Biochemist: Which surface does the binder cover? The target is the C-terminal domain of a BetI-type transcriptional repressor, and the binder is an 87-residue minibinder.

Target: MPIVRELARVAKGSDPPAVKLEGALEILFGAYGESDPEFSGLLLTGWTRAREDKQYRLTMAWLREQSRLSLQEIVAEGVTGGAFRSNLDAGAFAAIILGAAEGCLLQAPSHGGPVPPASIVTALLRLAAAPAALGGA

Starting binder: MSKKELAEFLIFQALFDVMVLFDEVELTDEEEEEIYDLADEVADKLRAYLKADDPEDREYYFRQYAKAKDRFEKALRRLRRKHERRR

Backbone model:
């Protein structure tokens, strides 16, 4: 439950949306990576069991949706405030973020993917950023 | 079923019970936090039980899990009944 609660706290906080998104991504990709192997193992068990067990399936769907809604809230705030691209679909982008984290989870037990999770976080932040923010270096 | 598999199963049972409660009734933020805290305690005691190598420590943490589970189940019933009565 900690990841769902942590993401919700970030979304409800007072930080600027770009800061919220960075913090949320660090929480999500940390938890889905190898930094908490007990948690990532629990998620793998849940996802595997969901194929055959309705109770696991409903529980996993609920956990994913709570996480997705928190991410959507952050992205929508940033779209409204101009930190993120005006045509960014907050709901779909939140689903993309969660899918990317789940991809990292699937690869972590072997030797991870060829792309470090931190590089994925950076790429996601750049995908969300309004054009003015991308040009500022 | 290994000890690890059993503990994971019991953690998912607790999470399922939380999901069902949230679907059945509308809780206040404070009530949601209460249930999350109690579910996390169940999970924490199960993890401590898994890590215990000594038979006395395993028995201690199993009793702590049983207490945490009892408090969690009582809170589920209380919150369900509270919100049913308000219709």
């Amino acid at each position: 439950m900690p990841i769902v609660r942590e993401l919700a706290r970030v979304a409800k906080g007072s930080d600027p949306p770009a800061v919220k998104l960075e913090g949320a991504l660090e929480i999500l990709f940390g938890a889905y990576g190898e930094s908490d192997p007990e948690f990532s193992g629990l998620l793998l068990t849940g996802w595997t069991r969901a194929r055959e067990d309705k109770q696991y399936r409903l529980t996993m769907a609920w956990l994913r949706e709570q996480s997705r809604l928190s991410l959507q809230e952050i992205v929508a705030e940033g779209v409204t405030g101009g930190a993120f691209r005006s045509n960014l679909d907050a709901g779909a982008f939140a689903a993309i973020i969660l899918g990317a984290a789940e991809g990292c989870l699937l690869q972590a037990p072997s030797h991870g993917g060829p792309v470090p999770p931190a590089s994925i976080v950076t790429a996601l932040l750049r995908l969300a950023a309004a054009p003015a923010a991308l040009g500022g270096a | 079923m290994s000890k690890k598999e059993l503990a994971e199963f019991l953690i998912f049972q607790a999470l399922f019970d939380v999901m069902v409660l949230f679907d059945e009734v509308e809780l206040t933020d404070e009530e949601e936090e209460e249930i999350y805290d109690l579910a996390d305690e169940v999970a924490d005691k199960l993890r401590a039980y898994l890590k215990a190598d000594d038979p006395e420590d395993r028995e201690y943490y199993f009793r702590q899990y049983a207490k945490a589970k009892d408090r969690f189940e009582k809170a589920l019933r209380r919150l369900r009944r509270k919100h049913e009565r308000r219709r």

Structural biologist: A mostly helical surface. The binder's first helix lies along a largely hydrophobic patch including target Leu42, Tyr56, Met60 and Trp62, while its second faces target Met1, Arg5, Arg9 and Glu38. All structures and binding outcomes here are computed, not measured.

Biochemist: What does Glu33Ala do in the binder's second helix?

Structural biologist: Predicted affinity holds steady. Glu33 forms salt bridges with target Arg5 and Arg9, whereas alanine only grazes Arg5. Binder Asp37 and Asp40 also pair with Arg5, perhaps making Glu33 dispensable. The starting design remains the current lead.

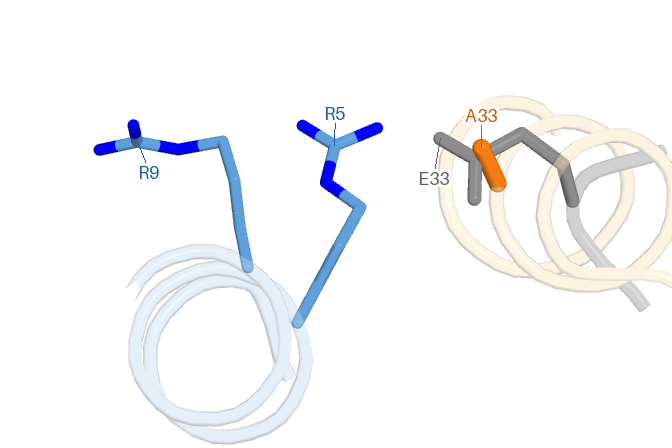
Glu33Ala beside target Arg5 and Arg9, with the old side chain gray, the new one orange and target residues blue. Here and below, any dashes link polar atoms that lie close in one sampled model; only those that persist from model to model count as bonds in the text.

Biochemist: And Phe9Ile, in the first helix?

Structural biologist: Computed binding is about the same. Phenylalanine only brushes target Tyr56, and isoleucine brushes Tyr56 and Arg49, so little seems at stake. It isn't kept.

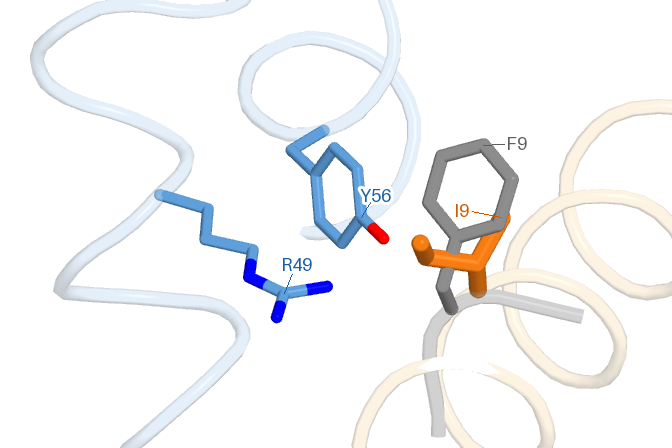
Phe9Ile near target Arg49 and Tyr56.

Biochemist: What about Glu8Gln, Gln13Lys and Met19Ser together?

Structural biologist: This mutant ties in silico and is set aside. Gln8 preserves glutamate's packing against target Leu42 and Thr45 and its hydrogen bond to Thr45, suggesting the charge is unnecessary. Lys13 loses a hydrogen bond to target Gln55, and Ser19 keeps target Trp62 but leaves Leu58. New packing by binder Phe12 and Phe16 may compensate.

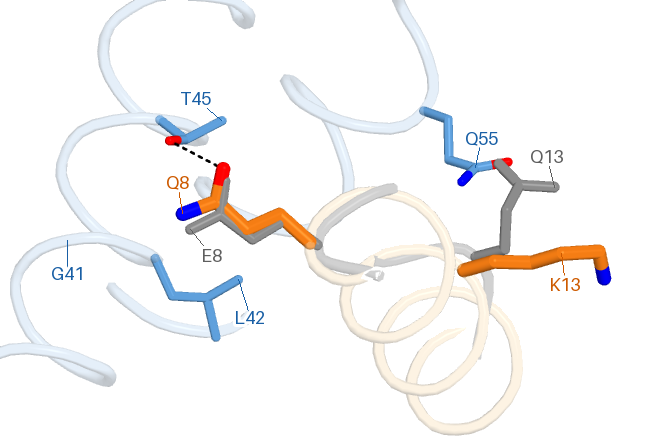
Glu8Gln and Gln13Lys with target Gly41, Leu42, Thr45 and Gln55.

Biochemist: How do Glu8Leu, Phe12Leu and Tyr36Ile fare?

Structural biologist: They are predicted to impair binding severely and are dropped. No reliable bound arrangement emerges, so I can only infer why. Leu8 cannot hydrogen-bond to target Thr45, Leu12 offers less surface to target Leu42, Gly46, Tyr56 and Met60, and Ile36 removes a ring resting against target Met1, Arg5 and Trp62. Any of these could matter.

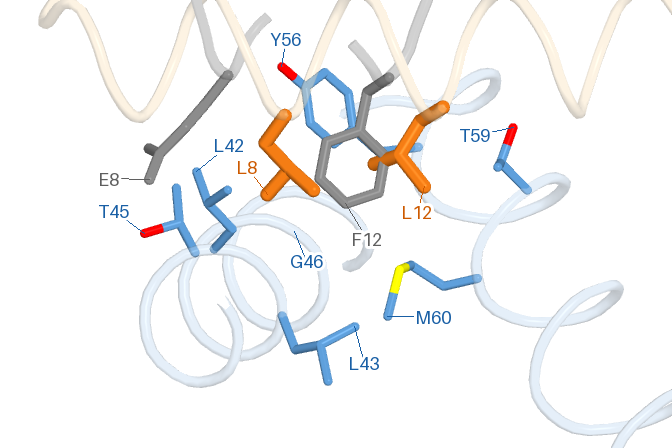
Phe12Leu and Glu8Leu with target Leu42, Thr45, Tyr56 and Met60.

Biochemist: And Phe12Trp alone?

Structural biologist: Predicted affinity increases, making this the current lead. Tryptophan retains phenylalanine's contacts, adds target Leu43 and Thr59, and hydrogen-bonds to the backbone of target Leu42. The larger ring probably fills this hydrophobic site better, while its NH supplies a donor that phenylalanine lacks.

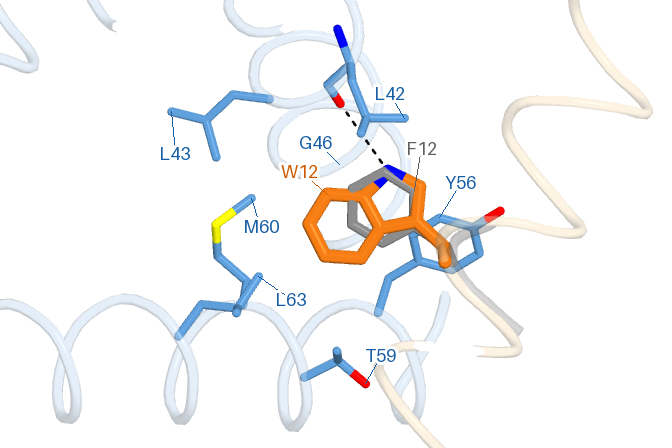
Phe12Trp among target Leu42, Leu43, Gly46, Tyr56, Thr59 and Met60.

Biochemist: What happens on adding Glu8Asn, Phe9Val and Phe16Tyr?

Structural biologist: Computed binding goes up, and all three carry forward. Asn8 keeps glutamate's contacts and adds a hydrogen bond to the backbone of target Gly41, which its short amide seems to suit. Val9 packs against target Arg49, and Tyr16 adds target Thr59 to its Gln55 contact. Binder Glu5 also engages target Thr45 and Arg49. No single mutation can take the credit.

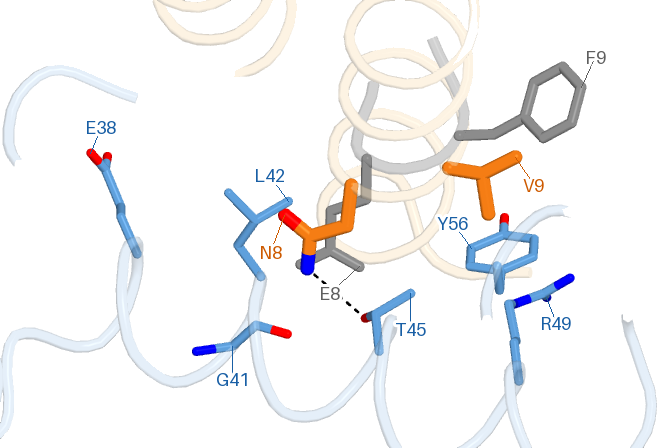
Glu8Asn and Phe9Val near target Gly41, Leu42, Thr45 and Arg49.

Biochemist: How about Lys4Phe, Val18Arg and Asp40Gly?

Structural biologist: Predicted affinity decreases sharply, so the current lead stands. The mutant's placement is too uncertain to read contacts from. Lys4 hardly reaches the target, but Arg18 puts a charge where valine meets target Trp62. Gly40 removes the carboxylate that pairs with target Arg5 and the backbone of Met1, and may loosen the helix. Their effects can't be separated.

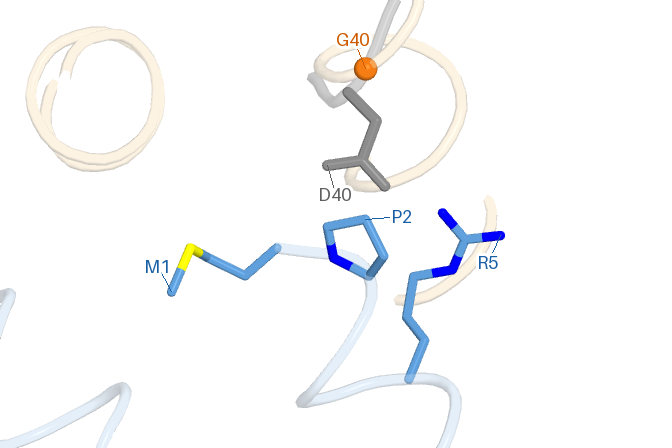
Asp40Gly, laid onto the earlier design's pose, beside target Met1, Pro2 and Arg5.

Biochemist: What does Phe22Lys do, late in the first helix?

Structural biologist: It leaves computed binding essentially unchanged and isn't adopted. Both side chains lie against target Trp62, so lysine's hydrocarbon stem may substitute for the ring.

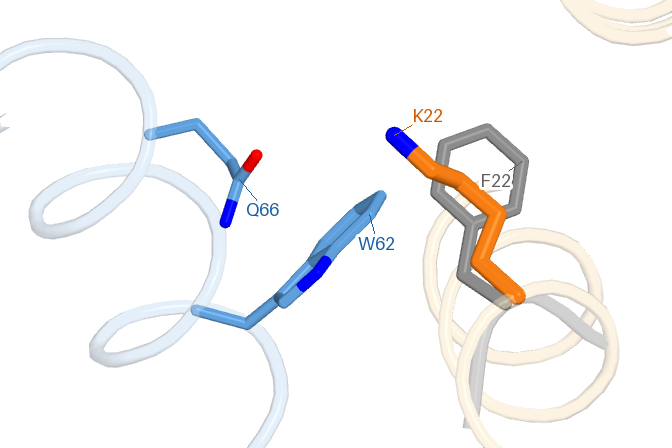
Phe22Lys near target Trp62 and Gln66.

Biochemist: And Val9Pro?

Structural biologist: That is expected to hurt, so valine stays. Proline still touches target Arg49, but binder Glu5 loses its contacts with target Thr45 and Arg49. Lacking a backbone NH, proline may distort the helical turn that positions Glu5.

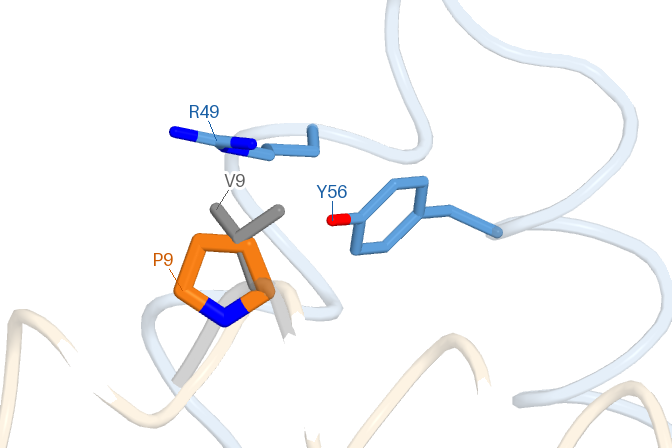
Val9Pro beside target Arg49 and Tyr56.

Biochemist: What about Ala43Ile with Lys51Arg, both in the second helix?

Structural biologist: The pair is predicted to improve binding and gives the current lead. Ile43 just reaches target Met1, where alanine has no stable contact, and Arg51 preserves lysine's salt bridge with target Glu38. Binder Val18 and Tyr36 now pack against Met1 too, although Glu5 leaves target Thr45. Closer packing around Met1 might explain the gain, but neither mutation is isolated.

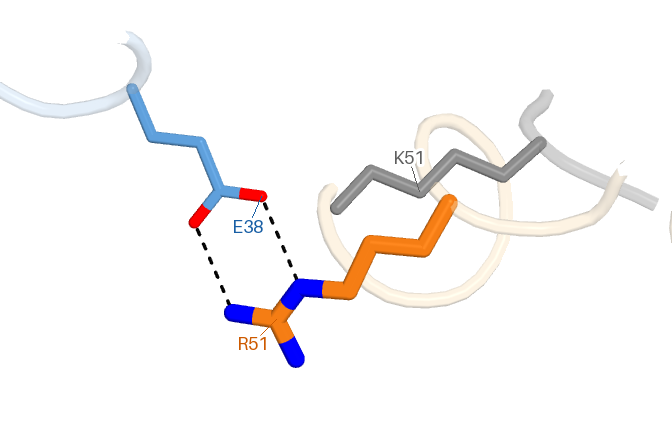
Lys51Arg beside target Glu38.

Biochemist: How do Glu5Lys, Leu15Val and Asp37Glu turn out?

Structural biologist: This mutant underperforms badly in silico and is discarded. Lys5 reverses the charge and loses the salt bridge to target Arg49. Val15 keeps target Met1 but trades Pro2 for Thr59. Glu37, though still acidic, loses the salt bridge to target Arg5, perhaps through its extra length. The losses plausibly add up.

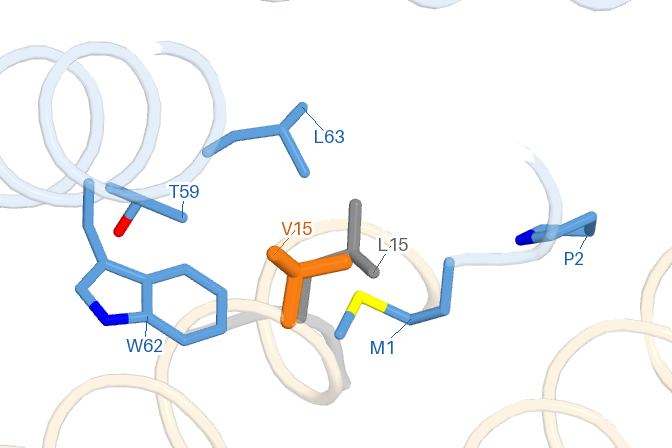
Leu15Val with target Met1, Pro2, Thr59, Trp62 and Leu63.

Biochemist: And Arg47Asn, in the second helix?

Structural biologist: Predicted affinity is level, and Arg47 stays. Either residue packs against target Glu38 without a salt bridge, so the charge apparently adds little.

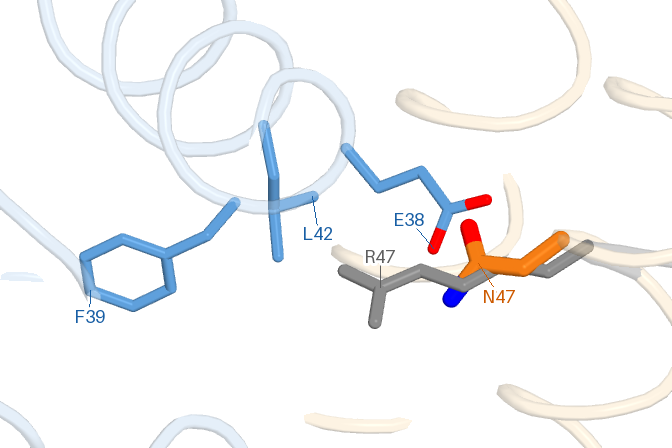
Arg47Asn near target Glu38, Phe39 and Leu42.

Biochemist: What follows from Met19Ala with Asp29Glu?

Structural biologist: No real change in computed binding, so neither is kept. Methionine spans target Leu58, Thr59 and Trp62, while alanine retains only Trp62. Glu29 gives up a glancing contact with target Lys12. Binder Glu5 and Asn8 lose polar contacts too, possibly offset by a new salt bridge from binder Arg47 to target Asp36.

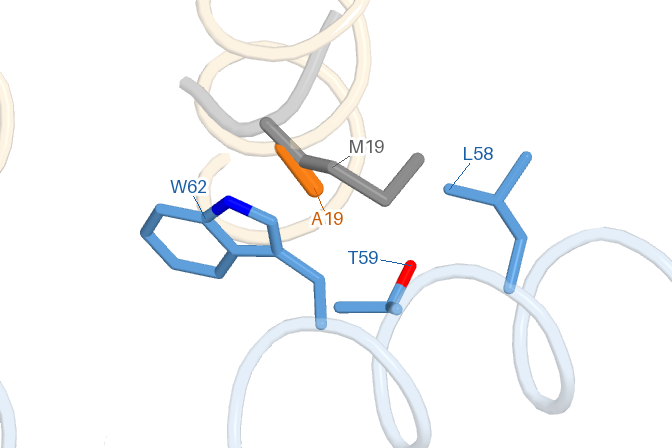
Met19Ala beside target Leu58, Thr59 and Trp62.

Biochemist: What about Phe22Met?

Structural biologist: It performs like the current lead in silico and is passed over. Methionine packs against target Trp62, which phenylalanine now only skims. Together with the lysine result, this suggests a tolerant position.

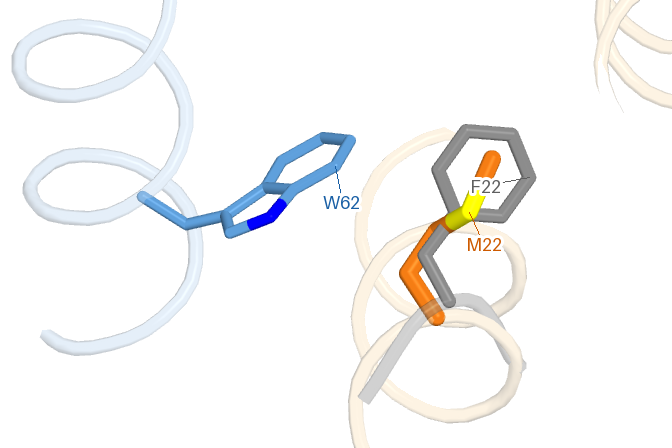
Phe22Met beside target Trp62.

Biochemist: And Asn8Val, Met19Trp and Ala39Met?

Structural biologist: Computed binding goes down steeply, and they are left behind. Val8 still touches target Thr45, but loses both hydrogen bonds and the packing against target Leu42. Trp19 keeps target Leu58 and Trp62 but not Thr59, and Met39 settles against target Met1. Binder Glu5 and Val9 also leave target Arg49. I suspect the lost hydrogen bonds, though the added bulk could contribute.

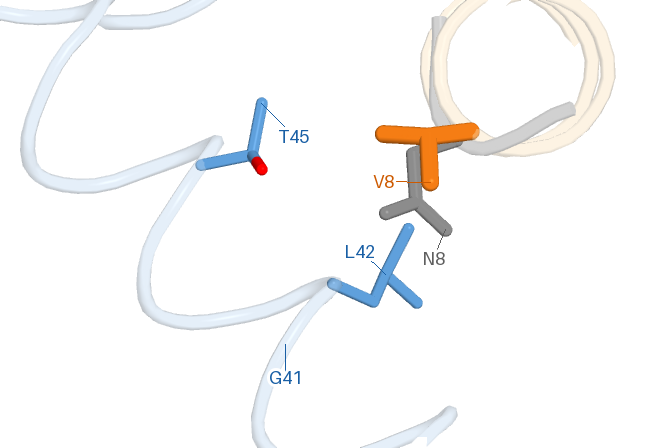
Asn8Val with target Gly41, Leu42 and Thr45.

Biochemist: How does Met19Ala do with Leu50Gly and Pro55Glu?

Structural biologist: The combination is expected to be neutral and isn't retained. Ala19 again keeps only target Trp62. Binder positions 50 and 55, in the second and third helices, make no lasting target contact before or after.

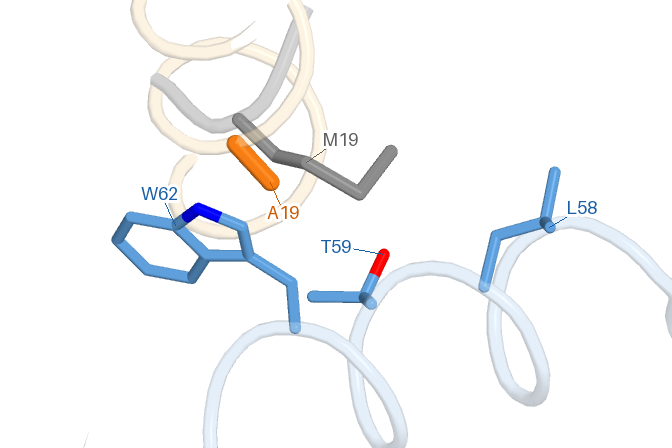
Met19Ala with target Leu58, Thr59 and Trp62.

Biochemist: And Met19Ala with Leu76Val, in the third helix?

Structural biologist: Predicted affinity stays about where it is, as does the current lead. Neither residue at binder position 76 steadily contacts the target. Ala19 holds only target Trp62, and binder Val9 and Tyr16 shed some packing. The contacts don't explain why these losses cost so little.

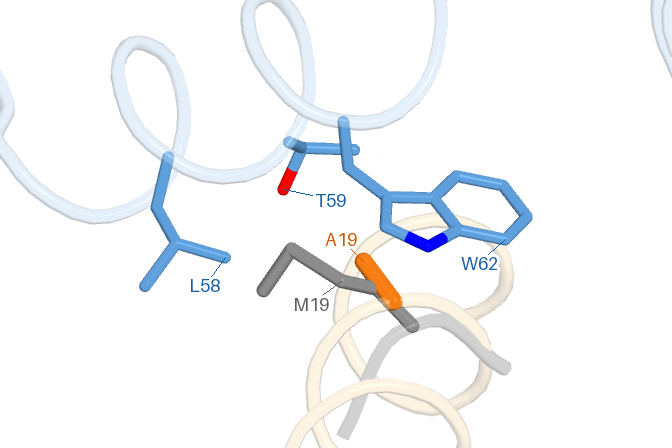
Met19Ala against target Leu58, Thr59 and Trp62.

Biochemist: Which design is best overall?

Structural biologist: The one carrying Glu8Asn, Phe9Val, Phe12Trp, Phe16Tyr, Ala43Ile and Lys51Arg. Its interface is confidently modelled, and its predicted binding far exceeds the starting design's.

Final binder: MSKKELANVLIWQALYDVMVLFDEVELTDEEEEEIYDLADEVIDKLRAYLRADDPEDREYYFRQYAKAKDRFEKALRRLRRKHERRR

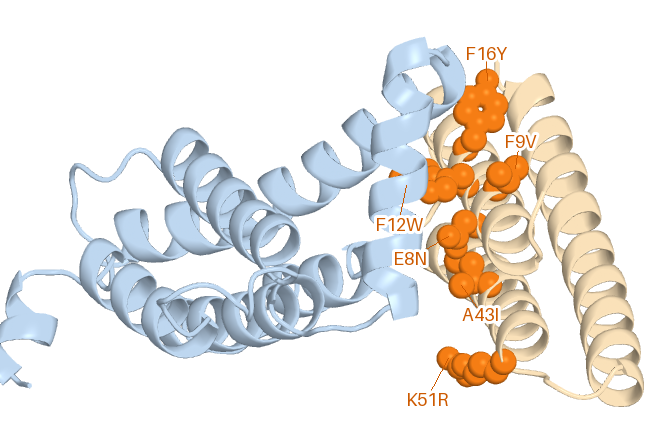
The final complex, with the target pale blue, the binder pale orange and side chains that differ from the start as orange spheres.

Biochemist: So what does this target want from a binder?

Structural biologist: The predictions favor tryptophan at binder position 12, nestled among target Leu42, Tyr56 and Met60 and hydrogen-bonded to the backbone. That is the only gain traced to a single mutation. They also favor a polar side chain at 8, such as asparagine, to reach target Gly41 and Thr45.

With less direct evidence, they favor hydrophobic or aromatic binder residues at 15, 18 and 36 around target Met1, and tyrosine at 16 against target Gln55 and Thr59. Acids at binder 5, 37 and 40 complement target Arg49 and Arg5, and arginine at 51 meets target Glu38. Binder positions 22, 33 and 47 tolerate the substitutions tried, and 19 appears to accept small residues.

Avoid proline at binder position 9. Be wary of hydrophobic residues at 8, a smaller side chain at 12, positive charge at 5 or 18, and glycine at 40, though each is disfavored only in combination with other mutations.